Researcher: The target is a winged helix-turn-helix domain-containing protein from Pseudomonadota, possibly a single domain of it: RLIFFFIVLVYIEIDTDSYLARVRTAGTEVPITLTLTEFRLLAHMARSPSRVFTRGELLDACMADVSALERTVDSHICRLRKKLEQAGAPGMPEVMRGVGYRLRGVQ

The starting design is a 93-residue minibinder: QSFLSREGKMLPLYDGFEDGGDVRNVFMYVGPNDEPETVEEFVERVRRKVDELDLSEKNKRRVVRKILEIMARIFEEEGYEEEAEELREIIAQ

Where do they meet?

Modeller: The binder's second strand pairs, backbone to backbone, with an extended, largely hydrophobic stretch of the target from F6 to I14. The binder's helices cover target I3, F5 and I7, and its first strand lies near target V106 and Q107. All structures and outcomes here are a model's predictions, plausible but untested by experiment.

Researcher: The first round is L11Y. Binder L11 rests against target V106. What happens?

Modeller: The model finds it more likely to bind, so it becomes the working design. Y11 still meets V106, while binder L4 loses target F5. The ring may cover the valine better, but no new contact explains the gain.

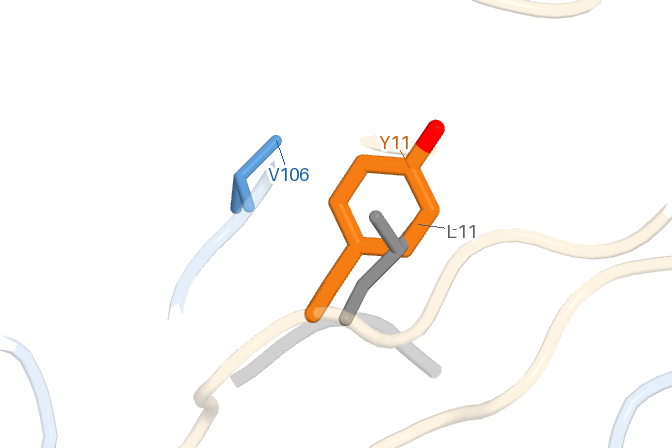
L11Y beside target V106, with the old side chain gray, the new one orange and the target blue. Here and below, any dashes link polar atoms that lie close in one sampled model; a bond that most other predictions lack is treated as absent in the text.

Researcher: What about F3L with Y29K? Binder F3 has no regular partner, and Y29 pairs its backbone with target V8.

Modeller: Binding becomes far less likely, and the pair is dropped. The model cannot place the binder with confidence, so there are no contacts to show whether one swap or the combination is responsible.

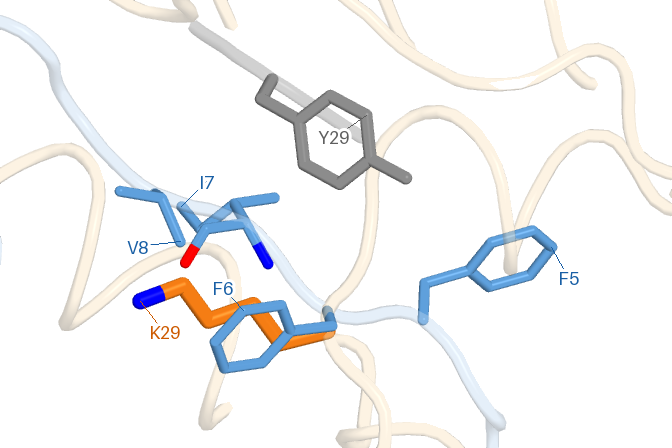
Y29K, laid onto the earlier pose, near target F6 and V8.

Researcher: And N25D with M28F? Binder N25 pairs with target I12 and hydrogen-bonds to the backbone of A46. M28 lies on target I7 and L9.

Modeller: This is also much less likely to bind, and is discarded. No reliable pose emerges. Aspartate lacks asparagine's side-chain hydrogen-bond donor, and a rigid ring may not fit where methionine does. Either could matter.

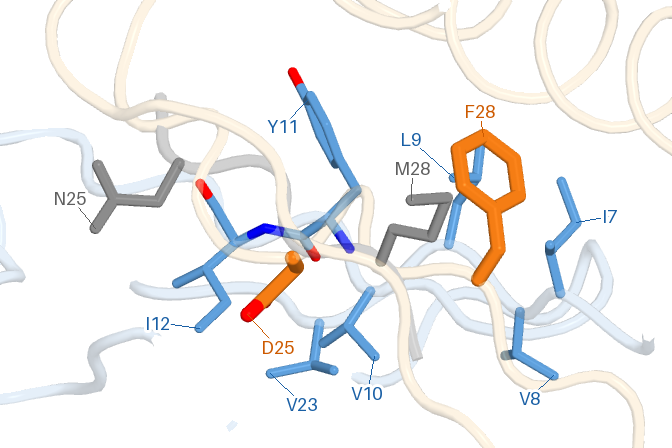
N25D and M28F, laid onto the earlier pose, along target I7 to I12.

Researcher: Take M28I with K49W. Binder M28 touches target I7 and L9, and K49 also touches L9.

Modeller: The predicted chance of binding falls sharply, so neither stays. The pose is again uncertain. Both swaps replace flexible side chains with stiffer shapes around L9, which may crowd it.

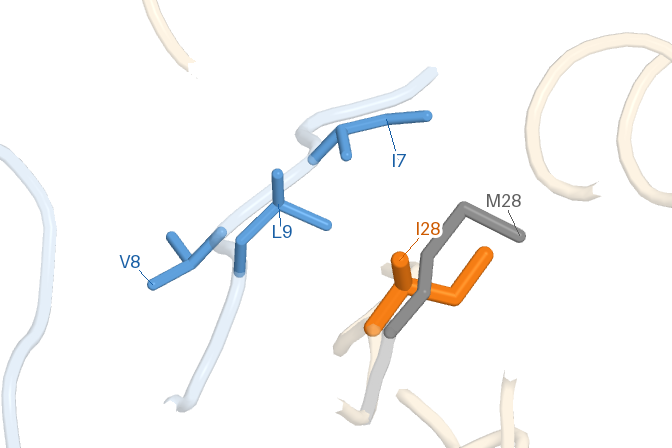
M28I beside target I7, V8 and L9.

Researcher: How about N33W with E78I? Binder N33 bonds to target F4 through its backbone and touches F4, F5 and F6. E78 lies against F5.

Modeller: By the model, they make binding far less likely and are set aside. The binder has no dependable placement. Tryptophan could be too bulky among those rings, though E78I also changes the surroundings of F5.

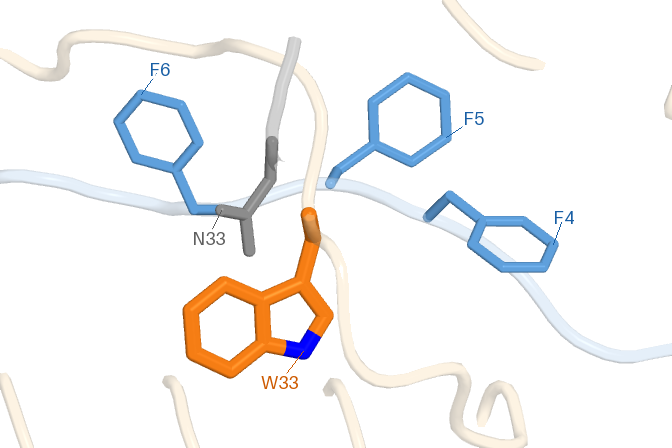
N33W beside target F4, F5 and F6.

Researcher: Next is S5P with V23I. Binder S5 has no steady partner. V23 pairs with target I14 and touches it and A46.

Modeller: That version is more likely to bind and becomes the working design. I23 keeps those contacts and also reaches target T16, A43 and R47, while P5 has no steady contact at this stage. The larger side chain probably fills the space against the target's helix better, although proline may help by stiffening its loop.

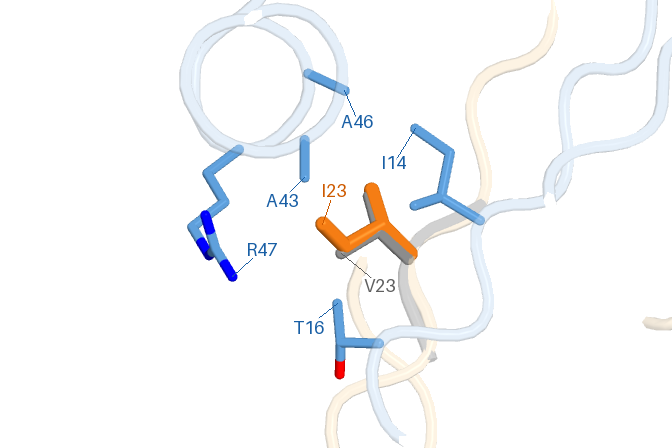
V23I among target I14, T16, A43, A46 and R47.

Researcher: And L4Q with I23Q? Binder L4 touches target G88, and I23 sits between target I14 and that helix.

Modeller: The model rates binding much less likely, so both residues stay as they were. It finds no convincing pose. Burying a polar amide at 23 would plausibly be costly, but the loss of leucine may contribute.

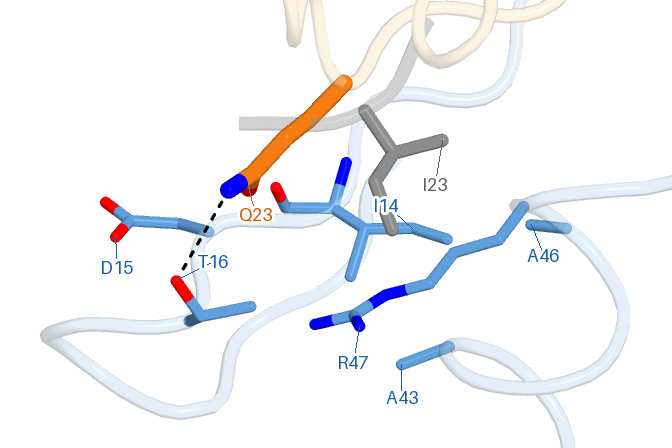
I23Q near target I14, A43, A46 and R47.

Researcher: What do N33R and M71I do? Binder N33 touches target F4 to F6 and bonds to the backbone of F4 and F5. M71 touches F5.

Modeller: The likelihood of binding is about the same, and the working design stands. R33 still lies against the rings but loses the hydrogen bonds, and I71 keeps F5. Binder V30 gains F5 as E78 loses it, so small gains and losses may cancel.

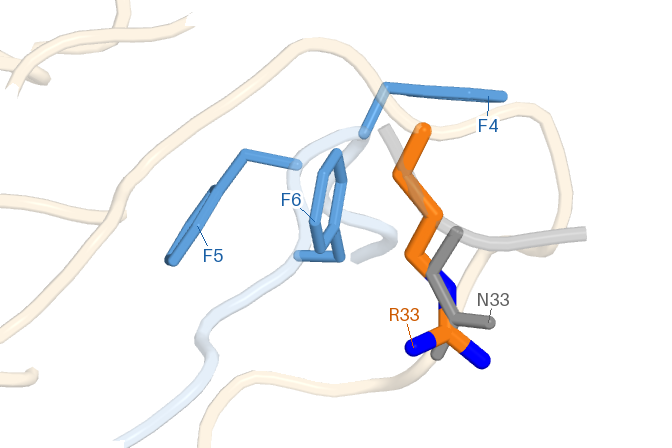
N33R beside target F4, F5 and F6.

Researcher: Consider N25S with T38I. Binder N25 holds target I12 and A46, while T38 only grazes target R1 to I3.

Modeller: These leave it less likely to bind and are not kept. S25 preserves the backbone pairing with I12 but loses A46, and the salt bridge from binder R24 to target E13 disappears. I38 remains peripheral. Serine is probably too short to link the strand to the target's helix, though it isn't tested alone.

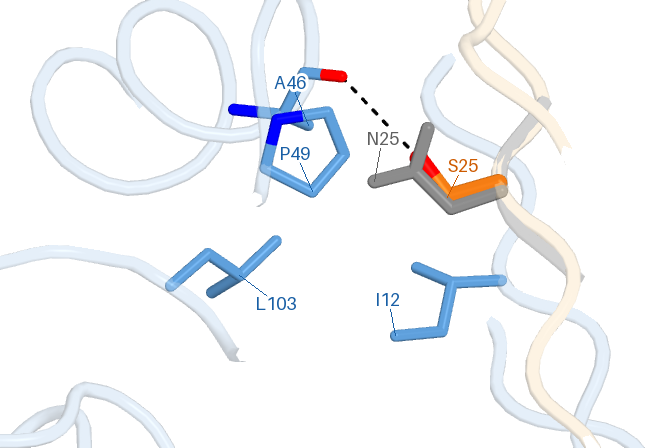
N25S near target I12, A46 and P49.

Researcher: What of V30A with N33S? Binder V30 brushes target F5 to I7, and N33 still bonds to F4 and F5.

Modeller: Predicted binding becomes more likely, and both are carried forward. S33 keeps the backbone bond to F4 and touches F5 and F6, while A30 makes little contact. Elsewhere, binder L4, K9 and M10 gain target P90, Q107 and V10, respectively. Smaller side chains may let the chains settle together differently.

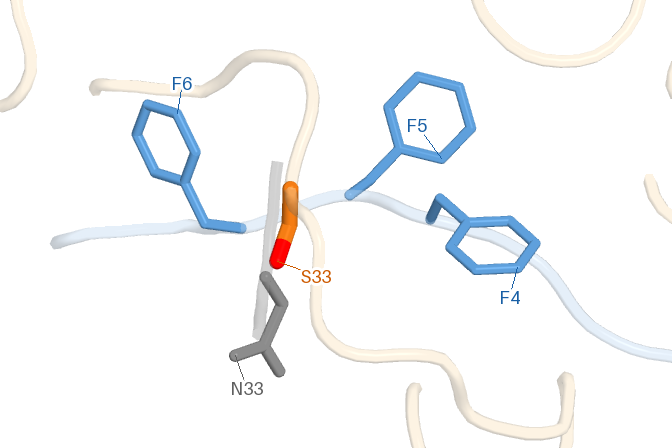
N33S beside target F4, F5 and F6.

Researcher: Now D22K with Y29K. Binder D22 sits near target E13 and D15, all of them negative. Y29 touches target F6 and pairs with V8.

Modeller: The design is more likely to bind, by the model, and takes over as the working design. K22 lies against E13 and D15, probably replacing repulsion with attraction. K29 loses F6 but keeps the backbone pairing. So Y29K is tolerable here, which casts suspicion on F3L in the earlier pair, although the surrounding design has changed.

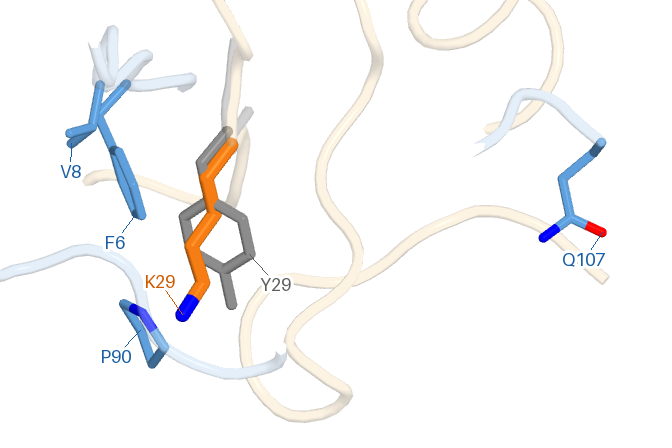
Y29K near target F6, V8, P90 and Q107.

Researcher: And F17L with E37R? Binder F17 touches target R47, and E37 makes a backbone bond with target I3.

Modeller: The chance of binding hardly moves, so they are left out. L17 loses R47, and R37 keeps the bond to I3. The R47 contact seems dispensable, and a backbone bond can survive a reversal of side-chain charge.

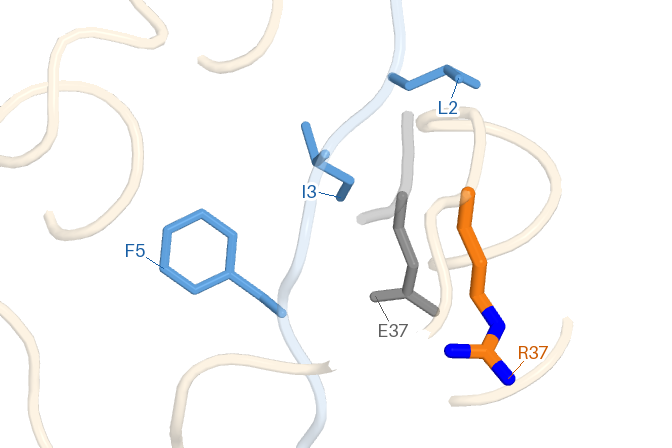
E37R near target L2, I3 and F5.

Researcher: How do E35T and D54P fare? Binder E35 skims target I3 and F4. D54 is close to the like charge of target E13.

Modeller: Together they make binding more likely and join the working design. T35 stays marginal, while P54 settles against target Y11. Exchanging an unfavorable charge for a nonpolar ring is the likelier explanation, though the swaps aren't separated.

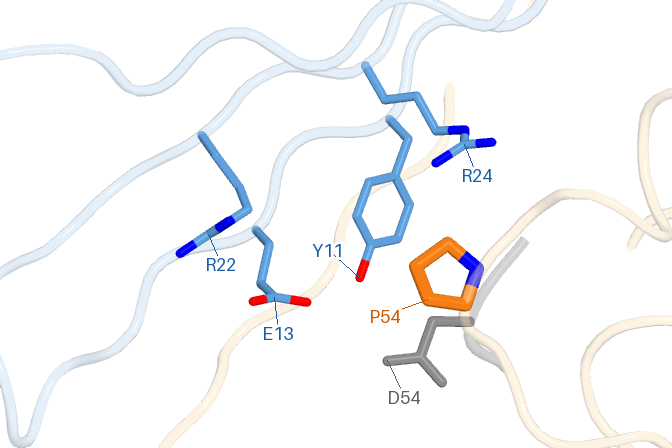
D54P near target Y11, E13 and R24.

Researcher: Then F27Q with S33Y. Binder F27 pairs with target V10 and lies among P49, M92, L103 and R104. S33 bonds to target F4 and touches F5 and F6.

Modeller: This variant is less likely to bind and is dropped. Both backbone bonds survive, but Q27 otherwise touches only R104, and Y33 loses F5 and F6. Binder N25 also lets go of target A46. Emptying the mostly hydrophobic pocket at 27 probably hurts, and tyrosine may fit poorly at 33.

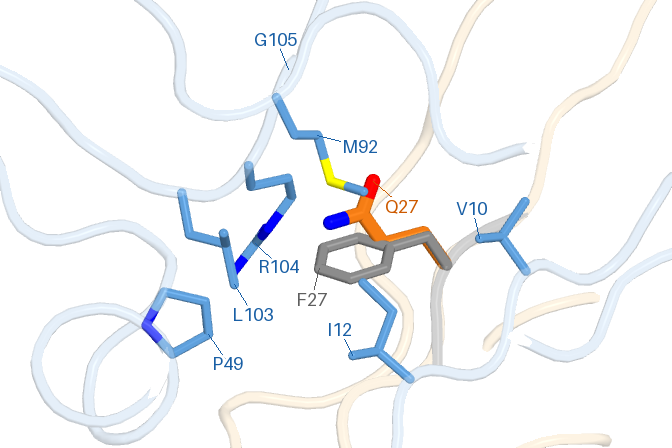
F27Q among target P49, M92, L103 and R104.

Researcher: What about L13I with D34A? Binder L13 has only glancing contact with target L9, as does D34 with target F4.

Modeller: The model sees it as about equally likely to bind, so nothing is adopted. I13 has no steady partner, and A34 still just brushes F4. Both positions appear to contribute little to the interface.

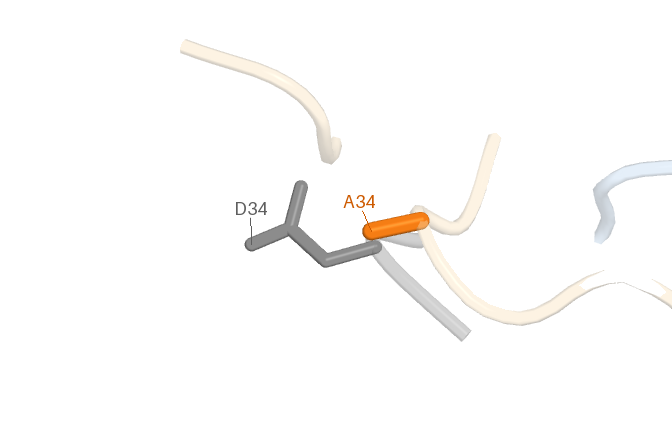
D34A, with no target residue close enough to be drawn.

Researcher: And E37D with E78Q? Binder E37 has its backbone bond to target I3, and E78 rests on target F5.

Modeller: Binding is predicted to be less likely, and the glutamates stay. D37 and Q78 keep those same contacts, while binder L4 loses target P90. The contacts offer no clear explanation.

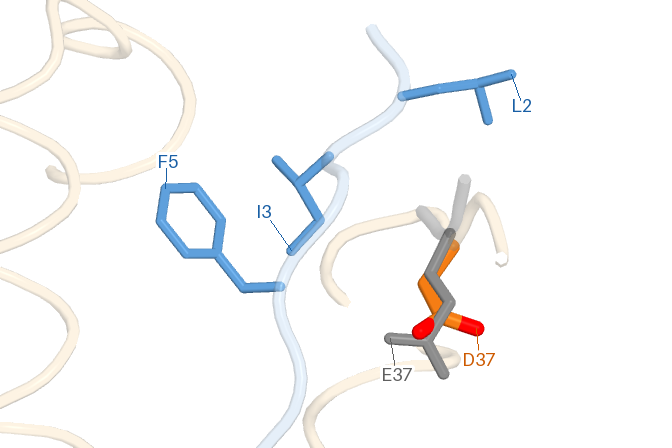
E37D near target L2, I3 and F5.

Researcher: Take M10L with E52Q. Binder M10 touches target R104 and pairs with Q107. E52 lightly touches target R24 and G27.

Modeller: The likelihood of binding drops, so the working design is unchanged. L10 gains target M92 but loses the backbone bond to Q107, and Q52 bonds to R24 through its backbone. Binder E82 and E83 gain salt bridges to target R1. Losing the Q107 pairing may outweigh these additions.

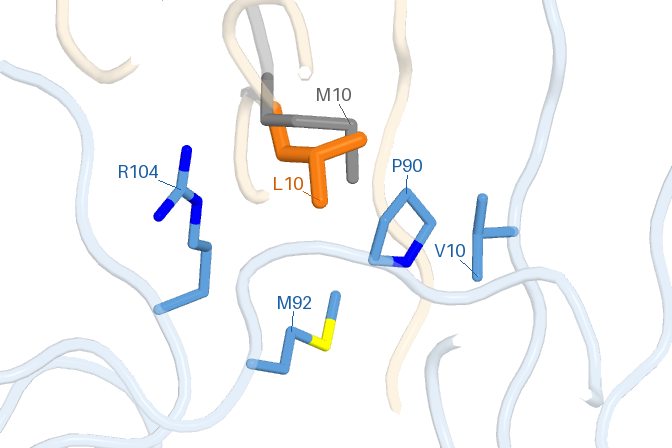
M10L near target V10, M92 and R104.

Researcher: What happens with K22N and P54F? Binder K22 touches target D15, and P54 rests on target Y11.

Modeller: The model makes this far less likely to bind, and it is discarded. N22 still touches D15 but has no positive charge. F54 trades packing against Y11 for a backbone hydrogen bond to it, and touches target R24. Lost charge attraction and a less constrained loop could both contribute.

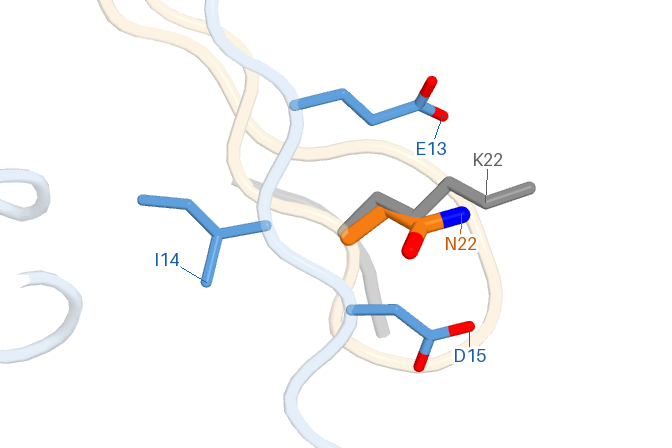
K22N near target E13, I14 and D15.

Researcher: And F27E with M28N? Binder F27 fills the pocket by target M92 and L103, and M28 covers target I7 and L9.

Modeller: Binding is much less likely by the model, so neither is kept. No trustworthy pose remains. Charged or polar groups probably suit these greasy surfaces poorly on both faces of the strand.

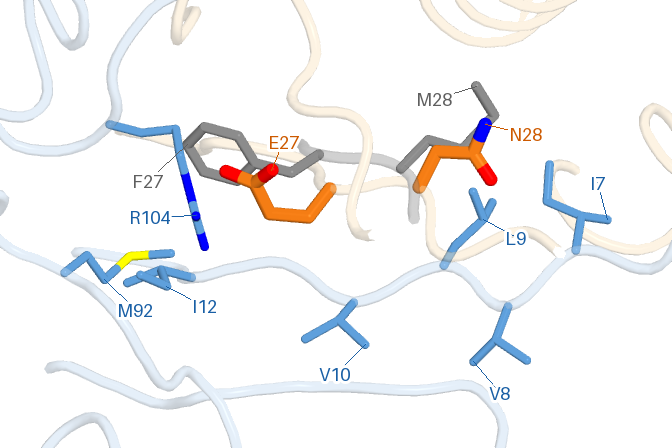
F27E and M28N near target I7, L9, M92 and R104.

Researcher: Which design comes out best overall?

Modeller: The one carrying S5P, L11Y, D22K, V23I, Y29K, V30A, N33S, E35T and D54P. It has a confidently predicted interface and is far more likely to bind than the start, by the model.

Its sequence is: QSFLPREGKMYPLYDGFEDGGKIRNVFMKAGPSDTPETVEEFVERVRRKVDELPLSEKNKRRVVRKILEIMARIFEEEGYEEEAEELREIIAQ

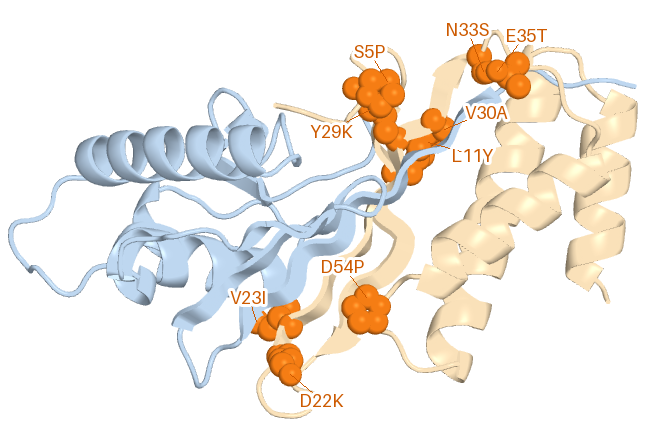
The final complex, with the target pale blue, the binder pale orange and the side chains that differ from the start as orange spheres.

Researcher: What does this target want from a binder?

Modeller: The predictions favor a strand that pairs with the target's backbone through binder positions 23, 25, 27, 29 and 31, continued by loop residues 33 and 37. Along it, they favor isoleucine at 23 against the target's helix, asparagine at 25 to reach target A46, phenylalanine in the pocket at 27, and flexible methionine at 28 over target I7 and L9. Binder F42, M71, I74, F75 and Y80 give a hydrophobic cover to target I3, F5 and I7.

Near the target's acidic E13 and D15, they favor binder K22 and R24, with proline at 54 against target Y11. Tyrosine suits binder position 11 beside target V106, and small serine suits 33.

They disfavor acids at 22 and 54, polar residues at 23 and 27, large aromatics at 33, and the replacements tried for N25 and M28. Most of these preferences come from paired swaps, so the credit for any single residue remains an inference.